Q: The target is a PadR family transcriptional regulator from Halobacteria, possibly just one domain of it, and the binder is a 91-residue minibinder.

Target sequence: MFELTGFQRDLLYVIASLDRPSGQAVKELFEEDVGEVNHGRLYPNLDTLVNRSLVSKGQLDRRTNYYEITEEGLELLRERRAWENRMVEFLD

Starting binder sequence: SEEMRKLVKRVKTALLDLKIAMKEIKETKRAIARAPGNGKRYRELEEYLRELQQKKKRLIKAIKEILKKLNPELRKKYQKKYEKVLREQQQ

Backbone model:
């Protein structure tokens, strides 16, 4: 399995922290915490997460889709956090 | 608790949606001010503005209801975030 980019992993965390966010909501929170992201970068990477079954995509209304982390996505984040804790144990 | 975690996700998302809606209201008002005449485009922008204002009202109501259900510590935290969103988007 290919590794996620740092950007894709950050998006996965942002989605997991929210309740079925729209793409605009994901963008807004990402930009508050990390940095500016344009439309052309955001949506292809959201689509990649969906294609890899880490996020599911649904429809809020006729104009707006929502995203929701899957169990597979949650497990990936759990494994990443466990690995991070082992690597930088001294931060505890 | 699981229920408290769900409420936190809901209020965080609603606060982001409120911020987005308020920015869109500002942008739409600017577009209306620059639109020539009272044509079809002008009417479409006014209709969109009304939709956004209704969305803003629903979000504020939802946020207030969620805040009432949060424990005191989380309520204080998210009440402050709510007030910040309102302040930052007034201009």
């Amino acid at each position: 399995m290919f590794e996620l980019t740092g950007f894709q992993r950050d998006l996965l965390y942002v989605i997991a922290s929210l309740d079925r966010p729209s793409g605009q909501a994901v963008k807004e929170l990402f930009e508050e915490d990390v940095g500016e992201v344009n439309h052309g970068r955001l949506y292809p990477n959201l689509d990649t997460l969906v294609n890899r079954s880490l996020v599911s995509k649904g429809q809020l209304d006729r104009r707006t889709n929502y995203y929701e982390i899957t169990e597979e996505g949650l497990e990936l984040l759990r494994e990443r956090r466990a690995w991070e804790n082992r690597m930088v144990e001294f931060l505890d | 608790s699981e229920e408290m975690r769900k409420l936190v996700k809901r209020v965080k998302t609603a606060l982001l949606d409120l911020k987005i809606a308020m920015k869109e209201i500002k942008e739409t008002k600017r577009a209306i001010a620059r639109a020539p005449g009272n044509g079809k485009r002008y009417r479409e922008l006014e209709e969109y503005l009304r939709e956004l204002q209704q969305k803003k009202k629903r979000l504020i109501k939802a946020i207030k209801e969620i805040l009432k259900k949060l424990n005191p510590e989380l309520r204080k935290k998210y009440q402050k975030k709510y007030e910040k969103v309102l302040r930052e988007q007034q201009q």

A: Every structure and binding outcome here is a prediction from models of the two proteins together, not a measurement.

Q: What happens in the first trial, with K9T and D17L in the binder's first helix?

A: The variant ranks far lower than the starting design, with no reliable predicted placement on the target. Binder K9 originally hydrogen-bonds to the backbone of target A16 and lies against S17, L18 and D19, while binder D17 only grazes target S22 and A25. Threonine may be too short to replace lysine, but either edit could be responsible.

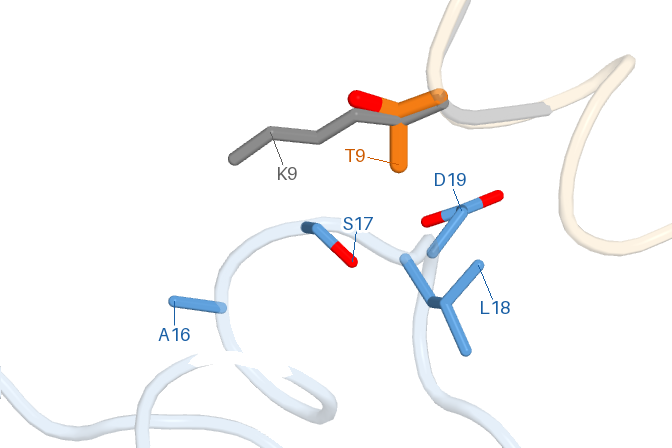
K9T overlaid on the earlier pose near target A16, S17, L18 and D19, with the old side chain gray, the new one orange and target residues blue. Each close-up shows one of several predicted models, with close polar atoms joined by dashes; a bond that most other predictions lack is treated as absent in the text.

Q: How do L16I and E24D fare?

A: They rank about level with the start, which remains the best design so far. Isoleucine keeps binder L16's contacts with target L18, A25, E28 and L29, as suits a hydrophobic residue of the same size. The shorter aspartate loses binder E24's hydrogen bond to target Q24, with no evident net cost.

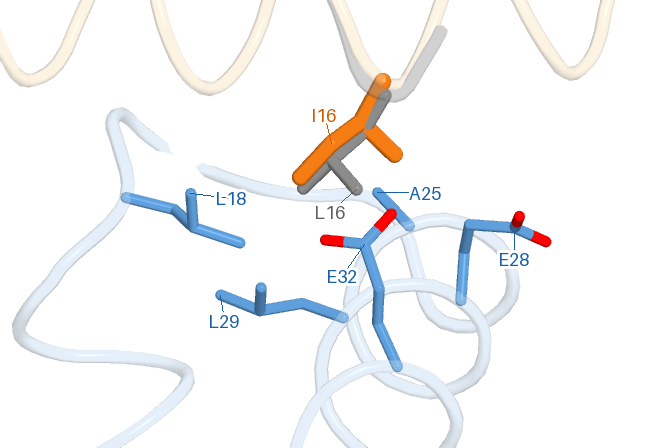
L16I beside target L18, A25, E28, L29 and E32.

Q: And R10Y with K19I?

A: That pair ranks far lower, and no trustworthy complex emerges. Binder R10 normally rests on target D19, and binder K19 forms salt bridges with target E28 and E32. Removing two positive charges that face acidic residues could explain the drop, though isoleucine's inability to form those bridges is the more obvious suspect.

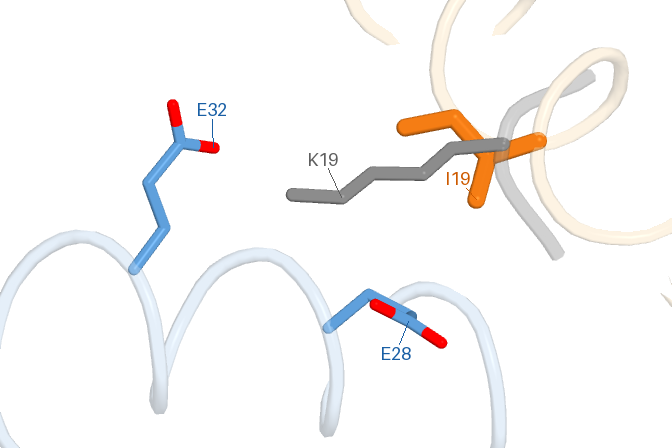
K19I with target E28 and E32.

Q: What about K9Y together with Y48W, on the second helix?

A: The design ranks lower. Tyrosine still touches target S17 and L18, but loses binder K9's contact with target D19 and its hydrogen bond to the A16 backbone. Tryptophan lies against target R63, which binder Y48 only brushes. That added contact apparently fails to make up for the lysine.

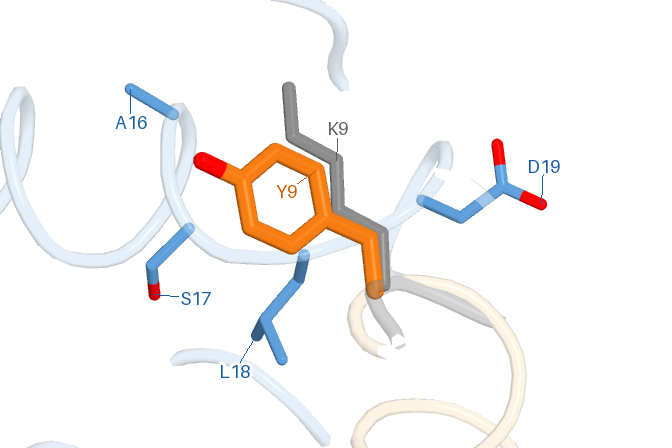
K9Y near target A16, S17, L18 and D19.

Q: Where do T13R and D17N leave the design?

A: It ranks far lower, and the binder shifts on the target. Binder T13's hydrogen bond to the backbone of target D19 gives way to arginine bonds with the A16 and L18 backbone. The asparagine moves from near target S22 to bond with the S17 and D19 backbone. Binder I20 and K23 gain contacts, but K9 loses its hold on target A16, S17 and L18. New hydrogen bonds need not help when the helix is displaced.

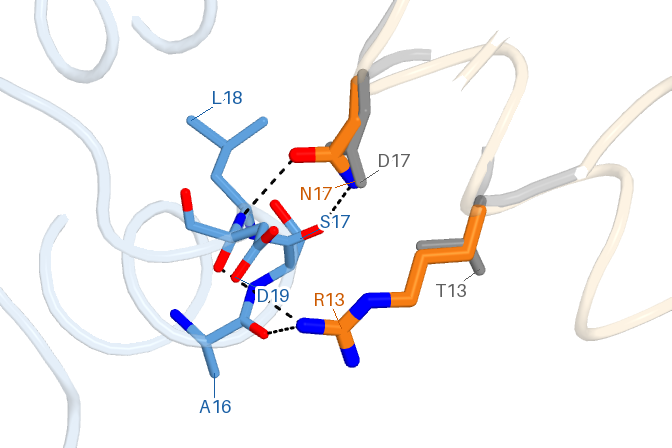
T13R and D17N by target A16, S17, L18 and D19, with the old binder overlaid on the new pose.

Q: What comes of L16W and E51G?

A: Together they rank far lower. Tryptophan touches target E28, L29 and E32, giving up the leucine's contacts with L18 and A25, and binder K19 loses its salt bridge to target E28. The large ring may crowd that lysine out. Glycine removes binder E51's faint contact with target R63 and could also loosen the second helix.

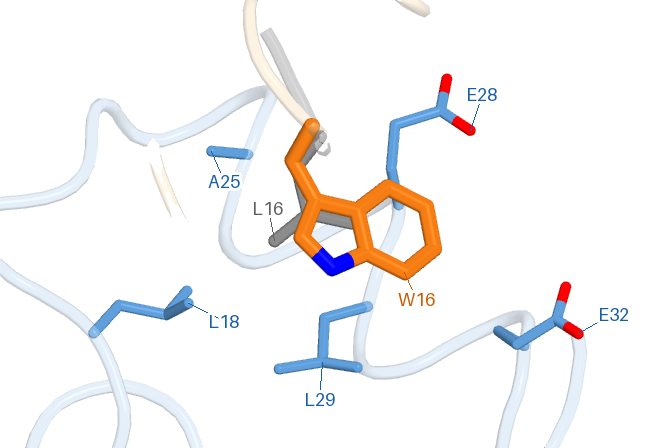
L16W among target L18, A25, E28, L29 and E32.

Q: How does the binder respond to R10M and D17E?

A: It ranks higher, so both edits carry forward into the best design so far. Methionine rests on target D19, as arginine does. Where binder D17 only skims target S22, glutamate hydrogen-bonds to both its side chain and its backbone. Binder T13 also gains contact with target L18 and P21. Glutamate's extra carbon plausibly supplies the necessary reach, although methionine may share the credit.

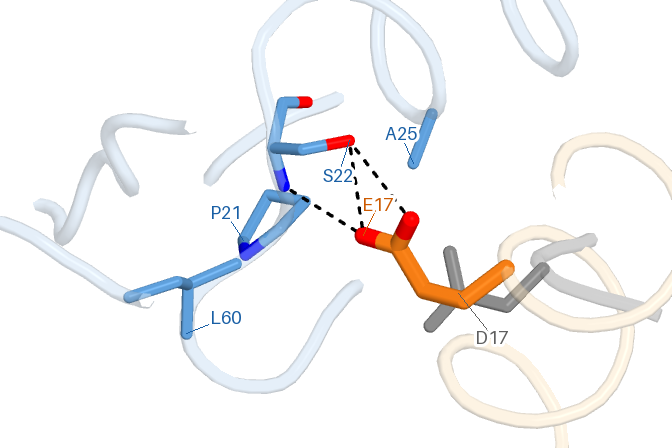
D17E near target P21, S22, A25 and L60.

Q: What do E17D and I20R do to that design?

A: They rank far lower. Returning to aspartate removes both hydrogen bonds to target S22, consistent with length mattering here. Arginine scarcely reaches target Q24, whereas binder I20 sits against Q24 and A25. Binder K9 picks up contact with target D19, but that seems small compensation for these losses.

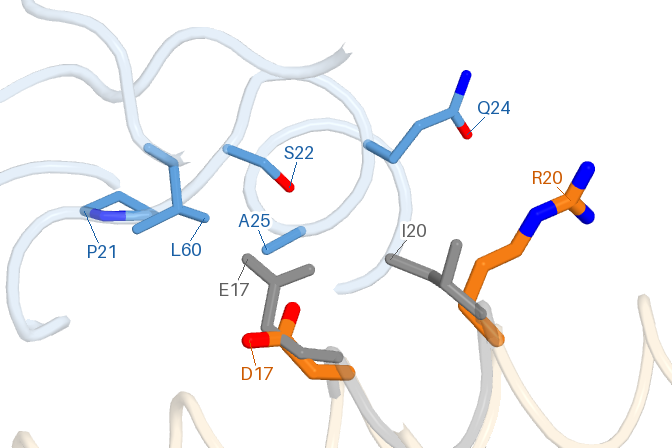
E17D and I20R with target P21, S22, Q24, A25 and L60.

Q: And L16Y paired with E17S?

A: This variant ranks lower. Tyrosine keeps the leucine's contacts and adds a hydrogen bond to target E32, while binder I20 gains contact with target E28. However, binder K19 loses its bridge to E32, and the short serine has none of binder E17's bonds to target S22. The tyrosine may simply take the lysine's partner.

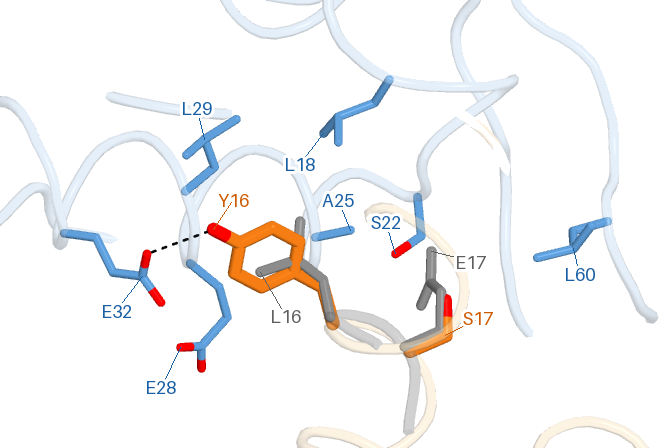
L16Y and E17S with target L18, S22, A25, E28, L29, E32 and L60.

Q: What is the outcome for K9M and T13Y?

A: They rank far lower, with no dependable binding position predicted. Methionine lacks the amino group that lets binder K9 bond to the backbone of target A16. Binder T13 nestles against target L18, D19 and P21 and bonds to the D19 backbone, so tyrosine may be too bulky for that loop.

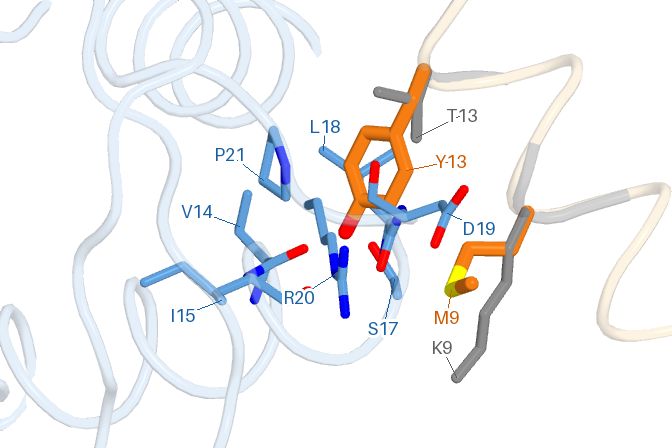
T13Y and K9M overlaid on the earlier pose near target S17, L18, D19 and P21.

Q: What about the alanine edits E2A and L45A?

A: The ranking is essentially unchanged, and neither edit is kept. Binder positions 2 and 45, on the first and second helices, make no lasting contact with the target before or after, which probably explains the tolerance.

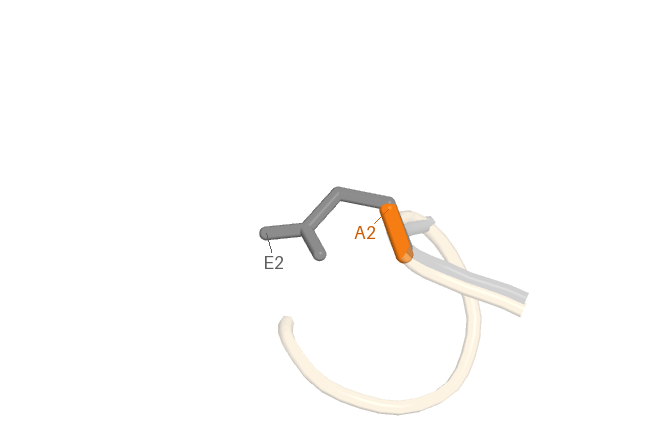
E2A, with no target residue close enough to draw.

Q: How do M10Q and L16K compare with the best design so far?

A: They rank far lower. Glutamine preserves methionine's contact with target D19. The new lysine touches target L29 and forms a salt bridge with E32, but loses the leucine's contacts with L18, A25 and E28. Binder K19 also loses its own bridge to E32. The likely cost is trading hydrophobic packing for a charge pair the binder already has.

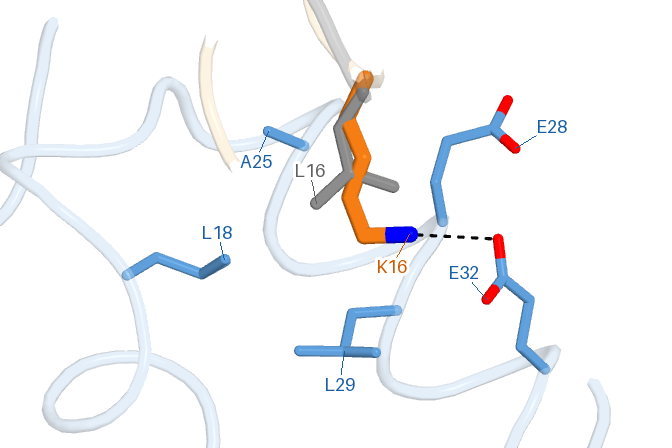
L16K beside target L18, A25, E28, L29 and E32.

Q: What happens with K6R and T13V?

A: The pair ranks lower. Binder K6 forms a salt bridge with target D19 in the best design so far, and arginine fails to keep it despite its matching charge. Valine preserves threonine's packing against target L18, D19 and P21, but has no hydroxyl to bond to the D19 backbone. Either lost link could account for the decline.

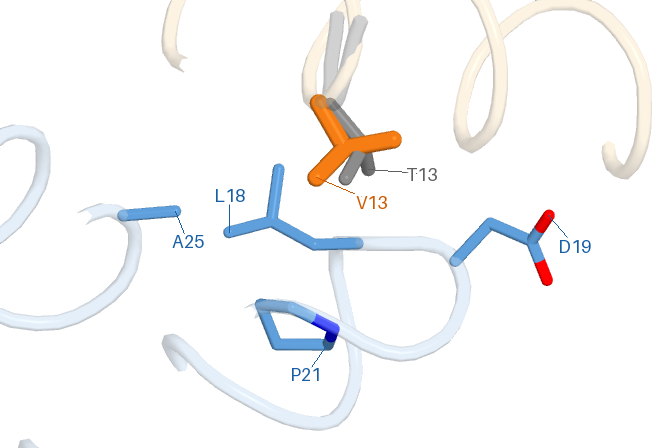
T13V with target L18, D19, P21 and A25.

Q: And K9L with K23F?

A: These rank far lower. Leucine touches only target S17, losing binder K9's bond to the A16 backbone and its contact with L18. Phenylalanine finds no steady partner in place of binder K23's salt bridge to target E28. Binder T13 and L16 lose some packing too, suggesting that the lysines help seat the helix between them.

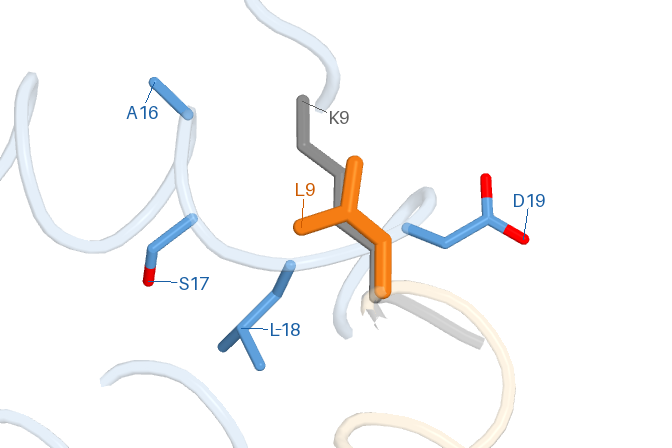
K9L near target A16, S17, L18 and D19.

Q: Where do K12L and E17V rank?

A: Far lower, and the modelled placement becomes uncertain. Binder K12 ordinarily lies against target L18, a contact leucine might seem suited to keep. Valine cannot reproduce binder E17's hydrogen bonds to target S22, which makes it the likelier cause, though the edits are not separated.

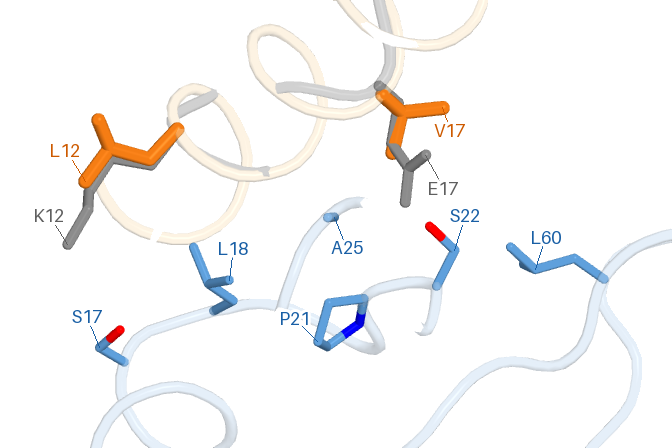
E17V and K12L overlaid on the earlier pose near target L18, P21, S22 and A25.

Q: What do L16F and E17R give?

A: The result ranks far lower and has no convincing predicted pose. Phenylalanine puts a rigid ring where binder L16 fits against target L18, A25, E28 and L29. Arginine replaces the hydrogen-bond acceptor facing target S22 with a long, positive donor. Both could disturb the fit.

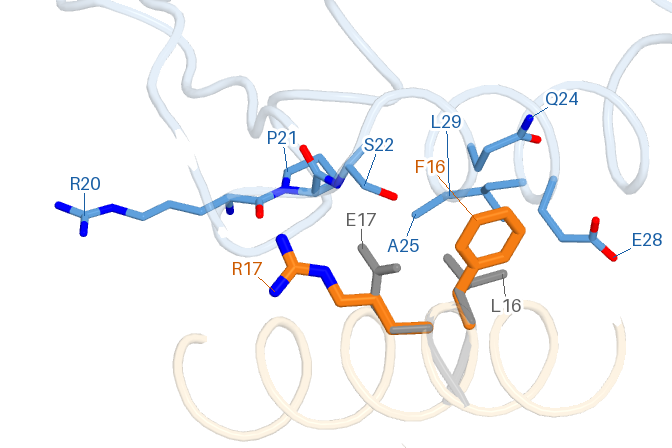
L16F and E17R overlaid on the earlier pose near target S22, A25, E28 and L29.

Q: How about K6F and E51W?

A: They rank lower. Phenylalanine hardly meets target D19, binder K6's salt-bridge partner. Tryptophan lies against target D61 and R63, but gives up the bridge that binder E51 makes to R63 in the best design so far. Aromatic contact seems a poor substitute for these charge pairs.

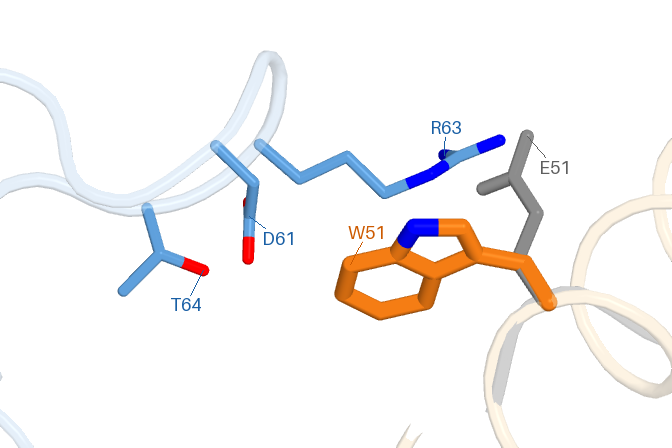
E51W with target D61, R63 and T64.

Q: What happens with I20V and E24N?

A: The design ranks higher, and both edits are kept. Valine stays against target Q24 but loses isoleucine's contact with A25, which binder L16 also stops touching. Asparagine hydrogen-bonds to target Q24, whereas binder E24 has no steady contact in the preceding best design. That bond may help, but losing a similar one alongside L16I makes little difference, so the contacts only partly explain the gain.

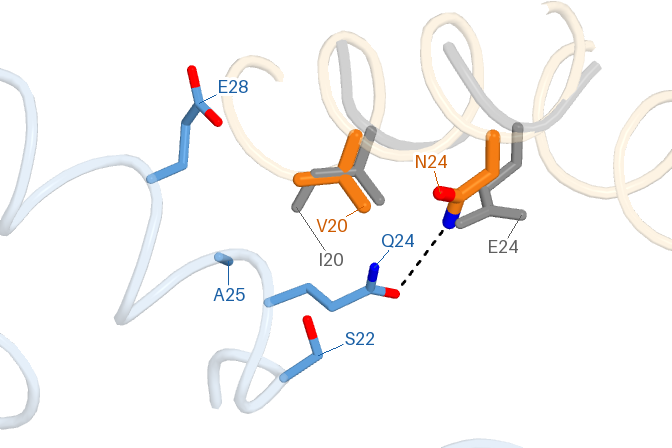
I20V and E24N near target S22, Q24, A25 and E28.

Q: Which design is best overall?

A: The one carrying R10M, D17E, I20V and E24N, which ranks higher than the start and has a confidently predicted interface.

Final binder sequence: SEEMRKLVKMVKTALLELKVAMKNIKETKRAIARAPGNGKRYRELEEYLRELQQKKKRLIKAIKEILKKLNPELRKKYQKKYEKVLREQQQ

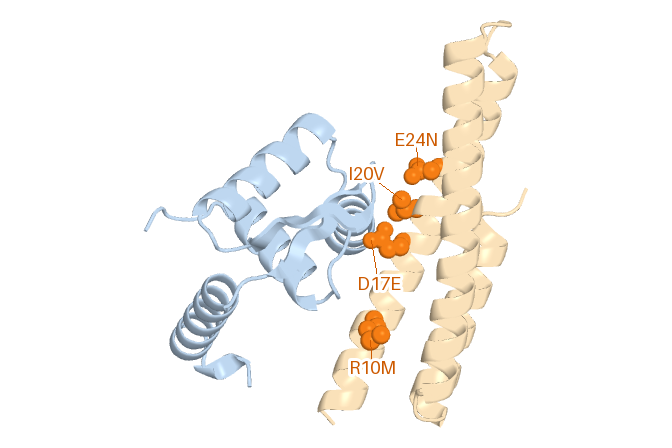
The final complex, with the target pale blue, the binder pale orange and side chains that differ from the start as orange spheres.

Q: What does this target want from a binder?

A: The predictions favor a helix that combines compact packing with precisely placed polar groups, though paired edits leave each residue's share an inference. Along the target's A16 to S22 stretch, they favor binder K9 bonding to the A16 backbone, T13 bonding to the D19 backbone, and E17 reaching S22. Binder M10 and K12 add packing against target D19 and L18, respectively.

Further along, binder position 16 suits leucine or isoleucine against target L18 and L29. At target Q24, the favored pair is a small hydrophobic valine at binder position 20 and a neutral, polar asparagine at 24. Binder positions 19 and 23 suit lysines facing the target's acidic E28 and E32 patch. On the second helix of the final model, binder E47 and E51 pair with target R62, E51 and Y48 meet R63, and K55 pairs with D61.

The predictions argue against bulky residues at binder position 13, aromatic or charged residues at 16, shortening the glutamate at 17, and replacing the interface lysines with uncharged side chains, even when the replacement gains a contact of its own.